Client: A binder for this Glycoside Hydrolase Family 24 protein from Mucoromycota faces mixed chemistry: charged side chains, greasy patches and exposed backbone all share one site. How does a 70-residue minibinder satisfy them together?

The target is: MRRAQHVNNEGLALIERFEGFRPNFYKDPVGIKTIGYGHACHVNDCSNIRPPISHAEGEALLKKDLARFEKCVESLTRTKLNTNQFSALCSFTLNLGCGAYQESTLRRKLNAGDTKGASLEFRKWVYGGGKILPGLVRRRKAERDLFCKSGGC

The starting binder is: SLIEEIKEYAKKRKELLKKMKKVKKKRKEAGEDDNDNPFASGDPTLHRQYSRASMLFQALMKKLEKELKQ

Predicted structure:
């Protein structure tokens, strides 16, 4: 039975870089109240938050949000991951959701032992509004770089 | 109301799924990806929105269930 893993500091910095920071509440594209590094409030979730929040408060919310994605990656990935691979996958999965990771060719290749092939799948997740978005291209590259940092690509 | 919110997010989930299917179909027709699953569309923005709408829908359903038991 695997010990619970957490996103490392490099993974956290990567997520913070690409999510951006908002110290006050705003509505995300589906109308969900949001704050910090993309922390989505749901019913009664944010009642104790008093804006403006600091970067430290935003990071604390992000770490709480990451728990679900850490569990998602752990439960759906059959190969052992080094901390950089794990953190990159959590950043990826945070961005597109657990269901998308579950059904991705990236996961399939990774679970089949094709770690290099899995690393080449990040670049496929770059569309927004029917076109390639440069910001997503940069994010996928940064996630692949982290995934490959300790080798295996 | 709670019921209206539940209906709104159920509808949003269906709309987002349709968009994900369209993106997947277009990419497959263009030869850009051989994965047939609409939940692997390559559009993280749509998938993230779907995931968030689903999360809120589930939370609202739990709240409704608690209120009906009182």

Consultant: The structures and the effect of every substitution are inferred by computation, not measured. The binder meets the target mainly through its second helix and the preceding loop. Each mutant is built on and compared with the reference, the best design so far.

Client: Binder Arg27 in the first helix and Asp43 in the loop rest against target Tyr127, while Ser51 in the second helix grazes target Arg68 and Gly97. Could R27V+D43E+S51P boost binding?

Consultant: No, predicted binding falls sharply, and no reliable arrangement emerges. Proline may disrupt the helix, but the three substitutions cannot be separated.

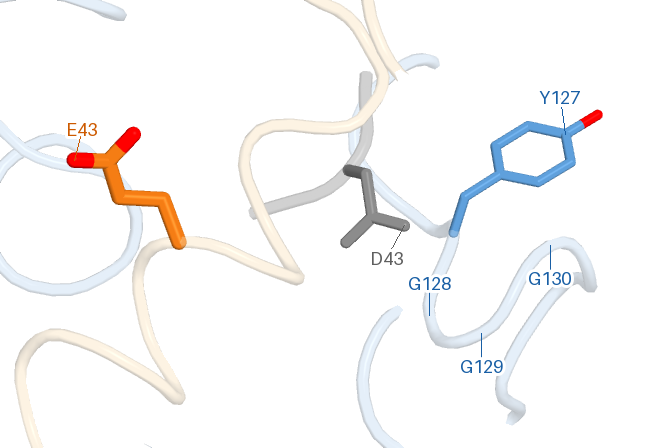
D43E is overlaid on the earlier pose near target Tyr127 and Gly128 to Gly130, with the old side chain gray, the new one orange and target residues blue. Only one of the repeated predictions is pictured each time, with dashes for its possible hydrogen bonds; the text counts only contacts that most of the models share.

Client: Loop Asp33 only brushes target Lys124. Would D33I mature affinity?

Consultant: No, predicted affinity stays flat. Isoleucine finds no lasting partner, suggesting a peripheral position, although contacts shift elsewhere.

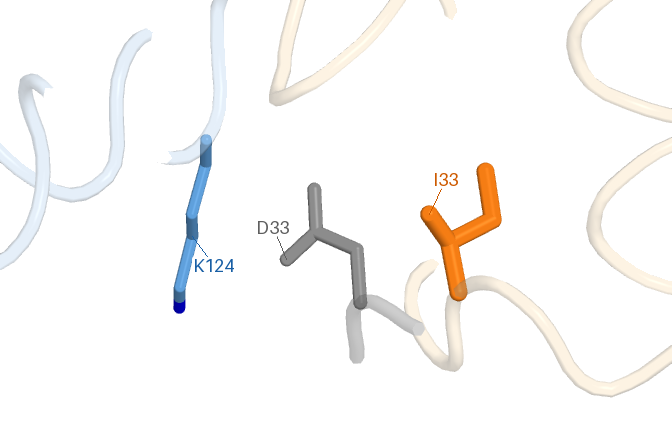
D33I is shown with target Lys124.

Client: Leu60, in the second helix, leans on target Val43. Does L60A weaken or strengthen the grip?

Consultant: It weakens the predicted grip. Alanine loses that contact, probably because it is too short to reach.

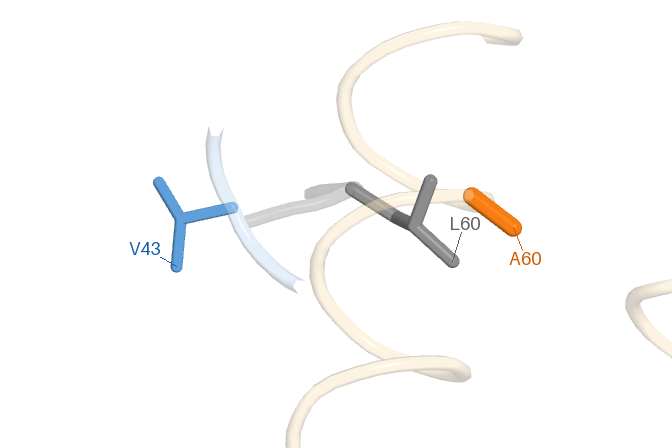
L60A is shown with target Val43.

Client: In the loop, Glu32 hydrogen-bonds to target Tyr127 and Asp33 skims target Lys124; in the second helix, Gln49 lies against target Pro29 and Val30. Is binding impaired by E32M+D33N+Q49E?

Consultant: Yes, it is predicted to be impaired. The binder's placement becomes uncertain, so contacts cannot single out a cause.

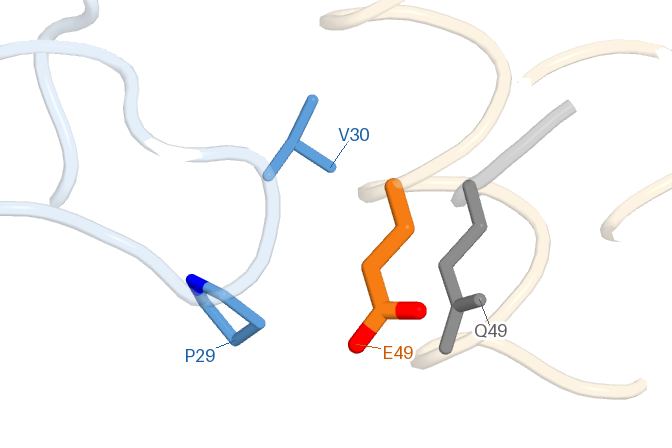
Q49E is shown with target Pro29 and Val30.

Client: Could Q49V alone, at that same Pro29 and Val30 patch, boost binding?

Consultant: No, it is expected to reduce binding. Valine keeps target Val30 but loses Pro29, so a short, branched side chain may cover too little of the patch.

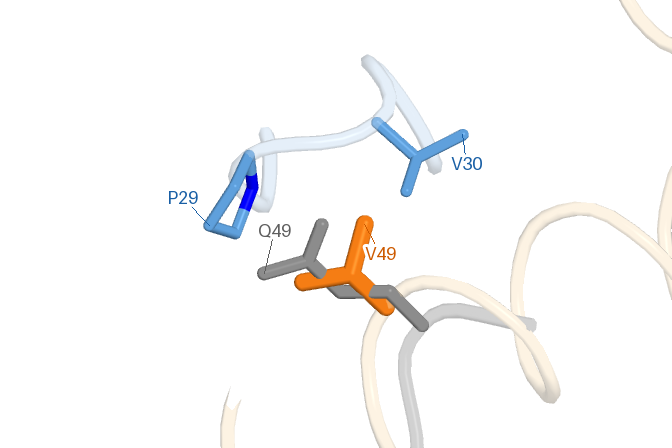
Q49V is shown with target Pro29 and Val30.

Client: Would L60E, replacing the leucine against target Val43, mature affinity?

Consultant: No, it erodes predicted affinity. Glutamate holds no steady contact, and several loop hydrogen bonds disappear. Together with the alanine result, this suggests that Val43 favors a sizeable nonpolar partner.

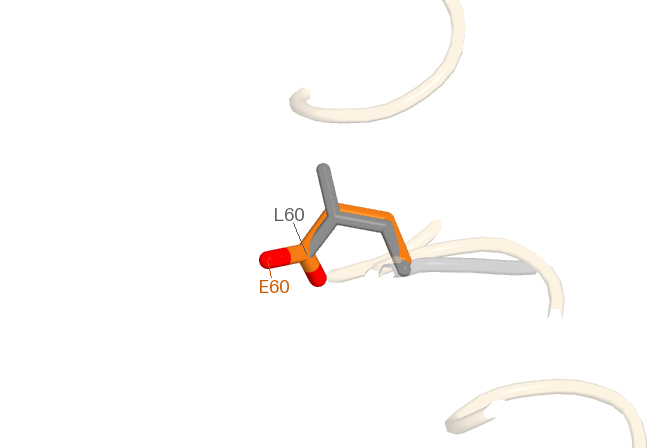
L60E is shown with the old binder overlaid on the new pose and no target residue near enough to draw.

Client: Arg52, in the second helix, forms a salt bridge with target Asp28, hydrogen-bonds to the Gly38 backbone and touches Ala40. Does R52E weaken or strengthen the grip?

Consultant: It greatly weakens the modelled grip, leaving no dependable pose. Reversing the charge probably turns attraction to Asp28 into repulsion.

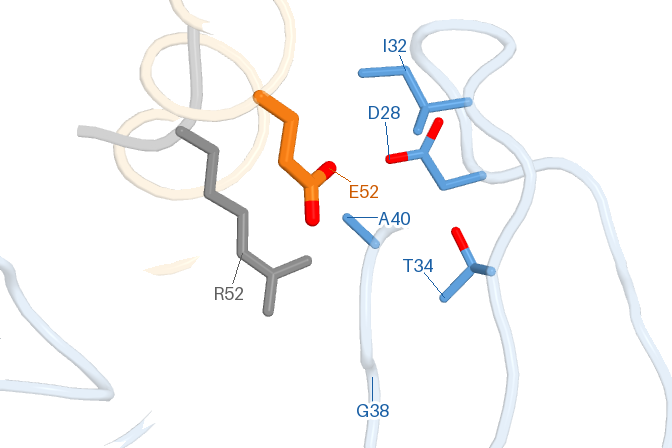
R52E is shown with target Asp28, Ile32, Thr34, Gly38 and Ala40.

Client: Pro44 starts the second helix, nestled against target Leu96, Trp125 and Leu136. Is binding impaired by P44A?

Consultant: Not at all; predicted binding is greatly enhanced, and this becomes the reference. Ala44 makes a backbone-to-backbone hydrogen bond with target Tyr127. Alanine has the amide hydrogen that proline lacks, which plausibly explains the gain. Other contacts rearrange too: binder Ser41 engages target Lys124 and binder Tyr9 meets target Ile32, while binder Arg27 and Glu32 release Tyr127.

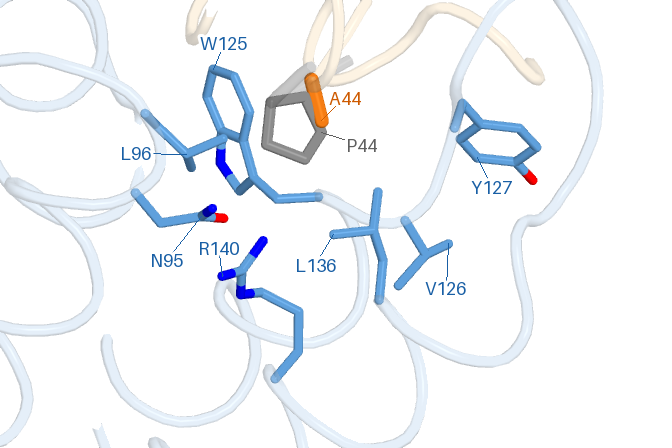
P44A is shown with target Leu96, Trp125, Val126, Tyr127 and Leu136.

Client: Loop Phe39 has no steady partner in this reference. Could F39L boost binding?

Consultant: No, computed binding stays level. Leu39 and binder Asn37 engage target Glu103, but binder Ser41 lets go of target Lys124 and Trp125, apparently an even trade.

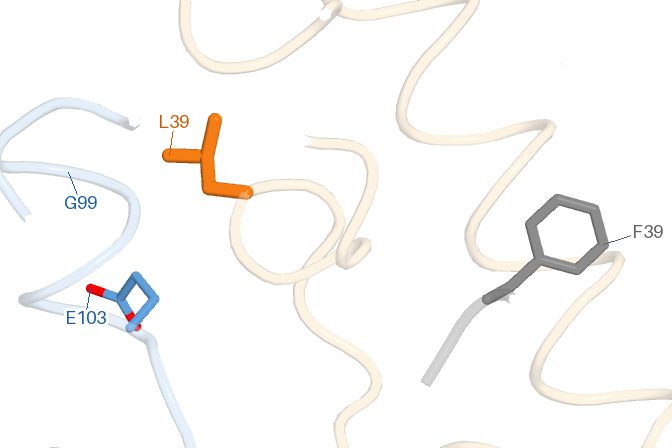
F39L is shown with target Gly99 and Glu103, the old binder overlaid on the new pose.

Client: Arg52 now bonds to target Thr34 as well as Asp28 and Gly38. Would R52Y mature affinity?

Consultant: No, modelled affinity erodes. Tyrosine keeps the Gly38 backbone bond and touches target Ala40, but loses the salt bridge and the Thr34 bond. Both replacements here point to the value of arginine's positive charge and multiple donors.

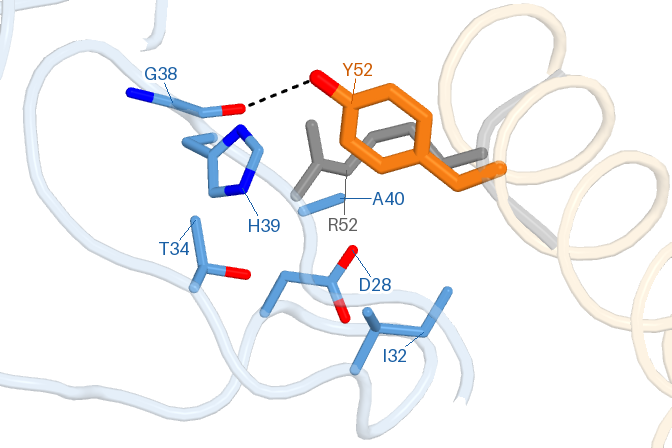
R52Y is shown with target Asp28, Thr34, Gly38 and Ala40.

Client: Leu56, a helical turn further on, sits against target Ile32 and His42. Does L56H weaken or strengthen the grip?

Consultant: It strengthens the predicted grip and joins P44A in the reference. Histidine keeps both contacts and adds a hydrogen bond to His42, while binder Tyr9 gains one to the target's Val30 backbone. Ring shape, polarity or these wider adjustments could be responsible.

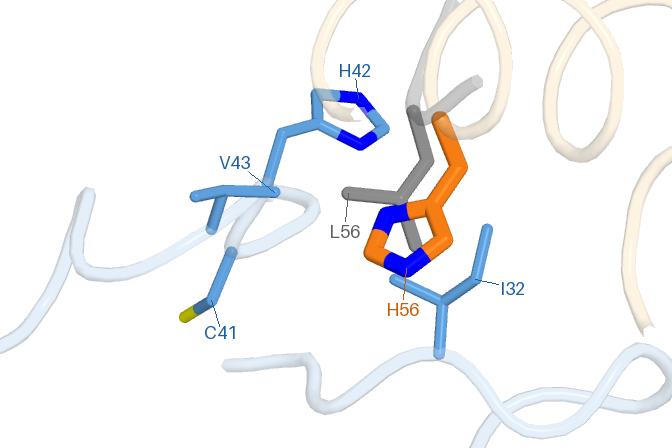
L56H is shown with target Ile32, Cys41, His42 and Val43.

Client: Loop Asn37 currently holds no stable contact. Is binding impaired by N37S?

Consultant: No, predicted binding is preserved. Serine merely grazes target Glu103, probably too lightly to matter, and the reference stands.

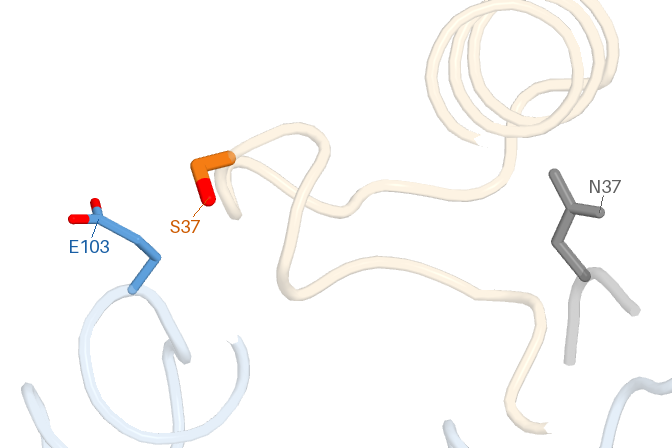
N37S is shown with target Glu103, the old binder overlaid on the new pose.

Client: Along the second helix, Gln49 covers target Pro29 and Val30, Ala53 brushes target Val30 and Ile32, and Lys63 meets target Val43. Could Q49F+A53G+K63N boost binding?

Consultant: No, expected binding drops steeply, with no trustworthy pose. Glycine may loosen the helix and asparagine may fall short of Val43, but none of the three is isolated.

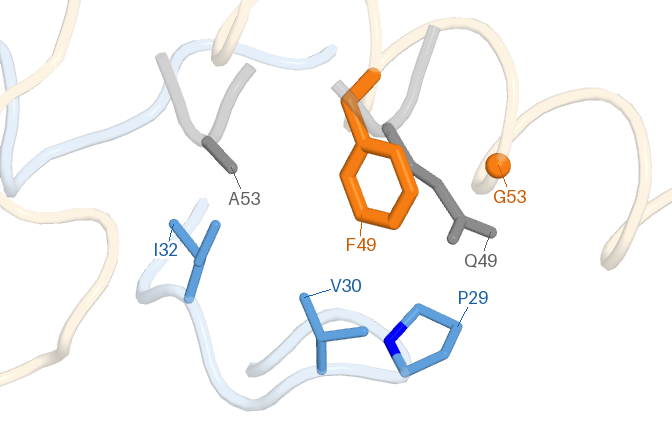
Q49F and A53G are shown with target Pro29, Val30 and Ile32.

Client: In the loop, Asn35 hydrogen-bonds to target Lys124 and Pro38 touches target Tyr127, while Gln49 still covers its patch. Would N35D+P38R+Q49W mature affinity?

Consultant: No, computed affinity stays flat. Trp49 spreads over target Asp28, Pro29 and Val30, while neither new loop residue finds a steady partner. A large side chain apparently fits at 49, though gains and losses may be cancelling.

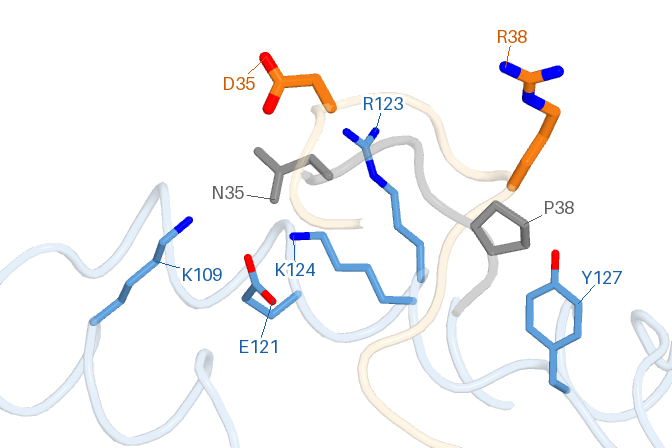
N35D and P38R are shown with target Lys109, Glu121, Arg123, Lys124 and Tyr127.

Client: With His56 in the reference, Phe39 still lacks a partner. Does F39L now weaken or strengthen the grip?

Consultant: Neither, the predicted grip is essentially unchanged. Again the loop gains target Glu103 and gives up its Ser41 contacts with target Lys124, seemingly to no net advantage.

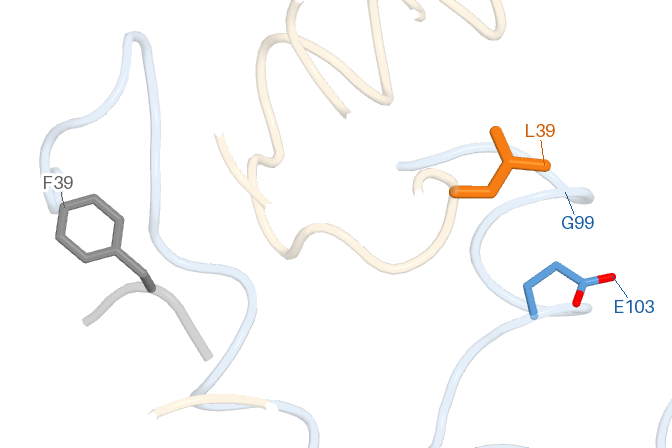
F39L appears beside target Gly99 and Glu103, the old binder overlaid on the new pose.

Client: His47, in the second helix, presses on target Ala100 and Trp125, while loop Asn37 and Phe39 remain unengaged. Is binding impaired by N37S+F39L+H47A?

Consultant: Not at all; modelled binding is enhanced, and all three enter the reference. Ala47 meets target Leu96, Leu39 covers target Gly99 and Glu103, and Ser37 also touches Glu103. Binder Asn35 bonds to the Glu103 backbone and target Thr105, while binder Ser41 loses contacts.

The smaller residue at 47 may let the loop settle. N37S and F39L are each neutral on the same reference, but H47A never appears alone, so the gain could belong to it or to the combination.

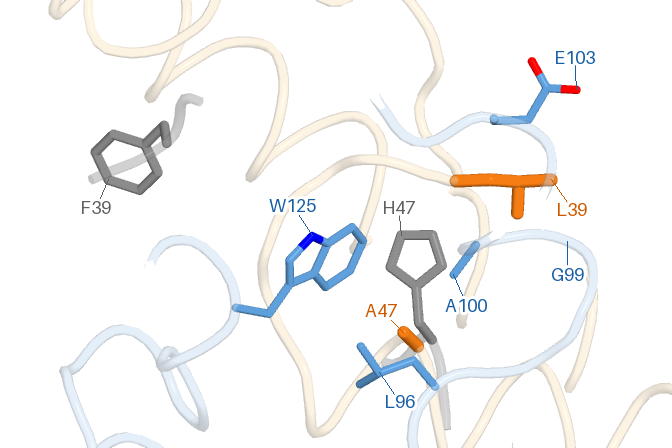
H47A and F39L are shown with target Leu96, Gly99, Ala100, Glu103 and Trp125.

Client: His56 contacts target Ile32 and His42, hydrogen-bonding to the latter. Could H56F boost binding?

Consultant: No, predicted binding stays level, so histidine remains. Phenylalanine keeps both contacts without the hydrogen bond. That suggests a flat ring matters more than the bond in histidine's advantage over leucine.

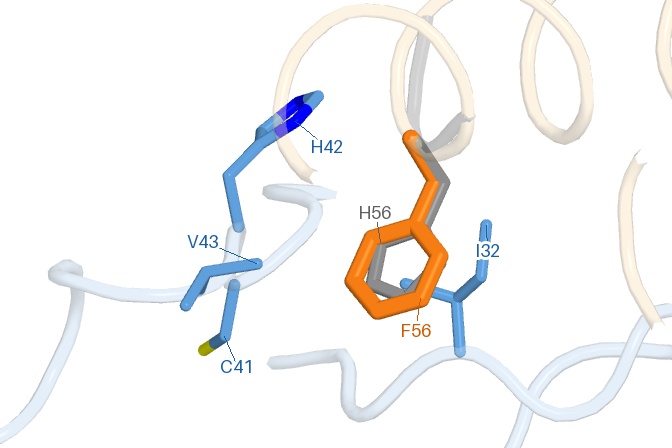
H56F is shown with target Ile32, Cys41, His42 and Val43.

Client: Loop Glu32 now only skims target Tyr127. Would E32M mature affinity?

Consultant: No, expected affinity stays flat. Methionine settles against Tyr127 as binder Asp43 leaves it, so one contact probably just replaces another.

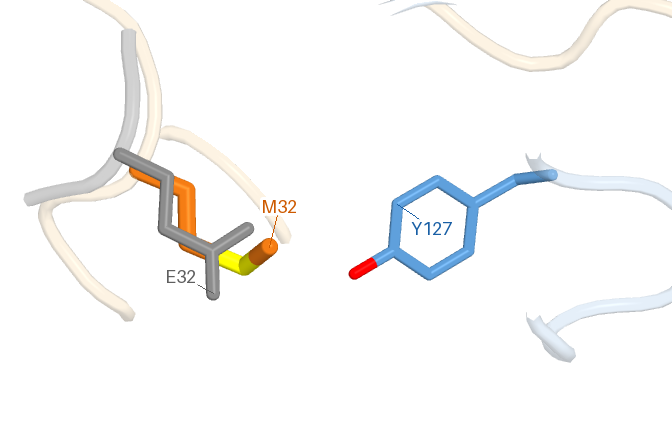
E32M is shown with target Tyr127.

Client: Which design comes out best overall?

Consultant: The one carrying N37S+F39L+P44A+H47A+L56H. It is predicted to bind far better than the start, and its interface is modelled with confidence.

Its sequence is: SLIEEIKEYAKKRKELLKKMKKVKKKRKEAGEDDNDSPLASGDATLARQYSRASMHFQALMKKLEKELKQ

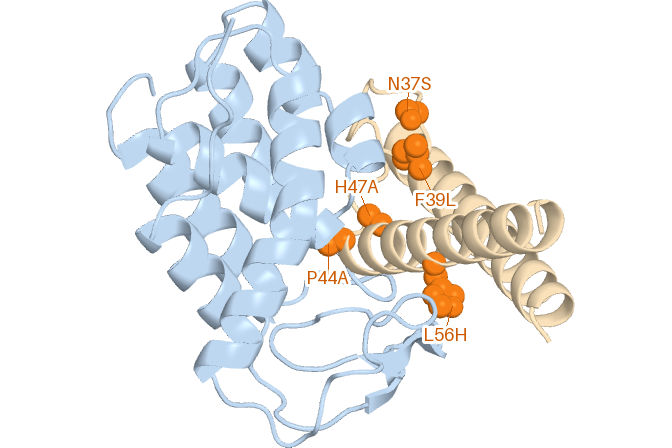
The whole final complex shows the target in pale blue and the binder in pale orange, with side chains that differ from the start as orange spheres.

Client: So what does this target want from a binder?

Consultant: The predictions favor a second helix that begins with a free backbone amide, as alanine provides at 44, to pair with the backbone of target Tyr127. They favor arginine at 52 for target Asp28, Thr34 and Gly38, a flat ring at 56 against target Ile32 and His42, and a substantial nonpolar side chain such as leucine at 60 for target Val43. Position 49 seems to need enough reach to cover both target Pro29 and Val30, as glutamine does.

Alanine at 47, serine at 37 and leucine at 39 are favored as a set, facing target Leu96, Gly99 and Glu103. Binder Arg48 pairs with target Glu19, and binder Tyr9 bonds to the target backbone at Val30 and Gly31, though no mutant tests either residue.

The predictions disfavor proline at 44, losing the positive charge at 52, valine at 49, and a tiny or acidic residue at 60. Proline or glycine within the second helix also looks risky, though that evidence comes only from combined substitutions. Single substitutions at loop positions 32, 33, 37 and 39 change predicted binding little, even when they add a contact.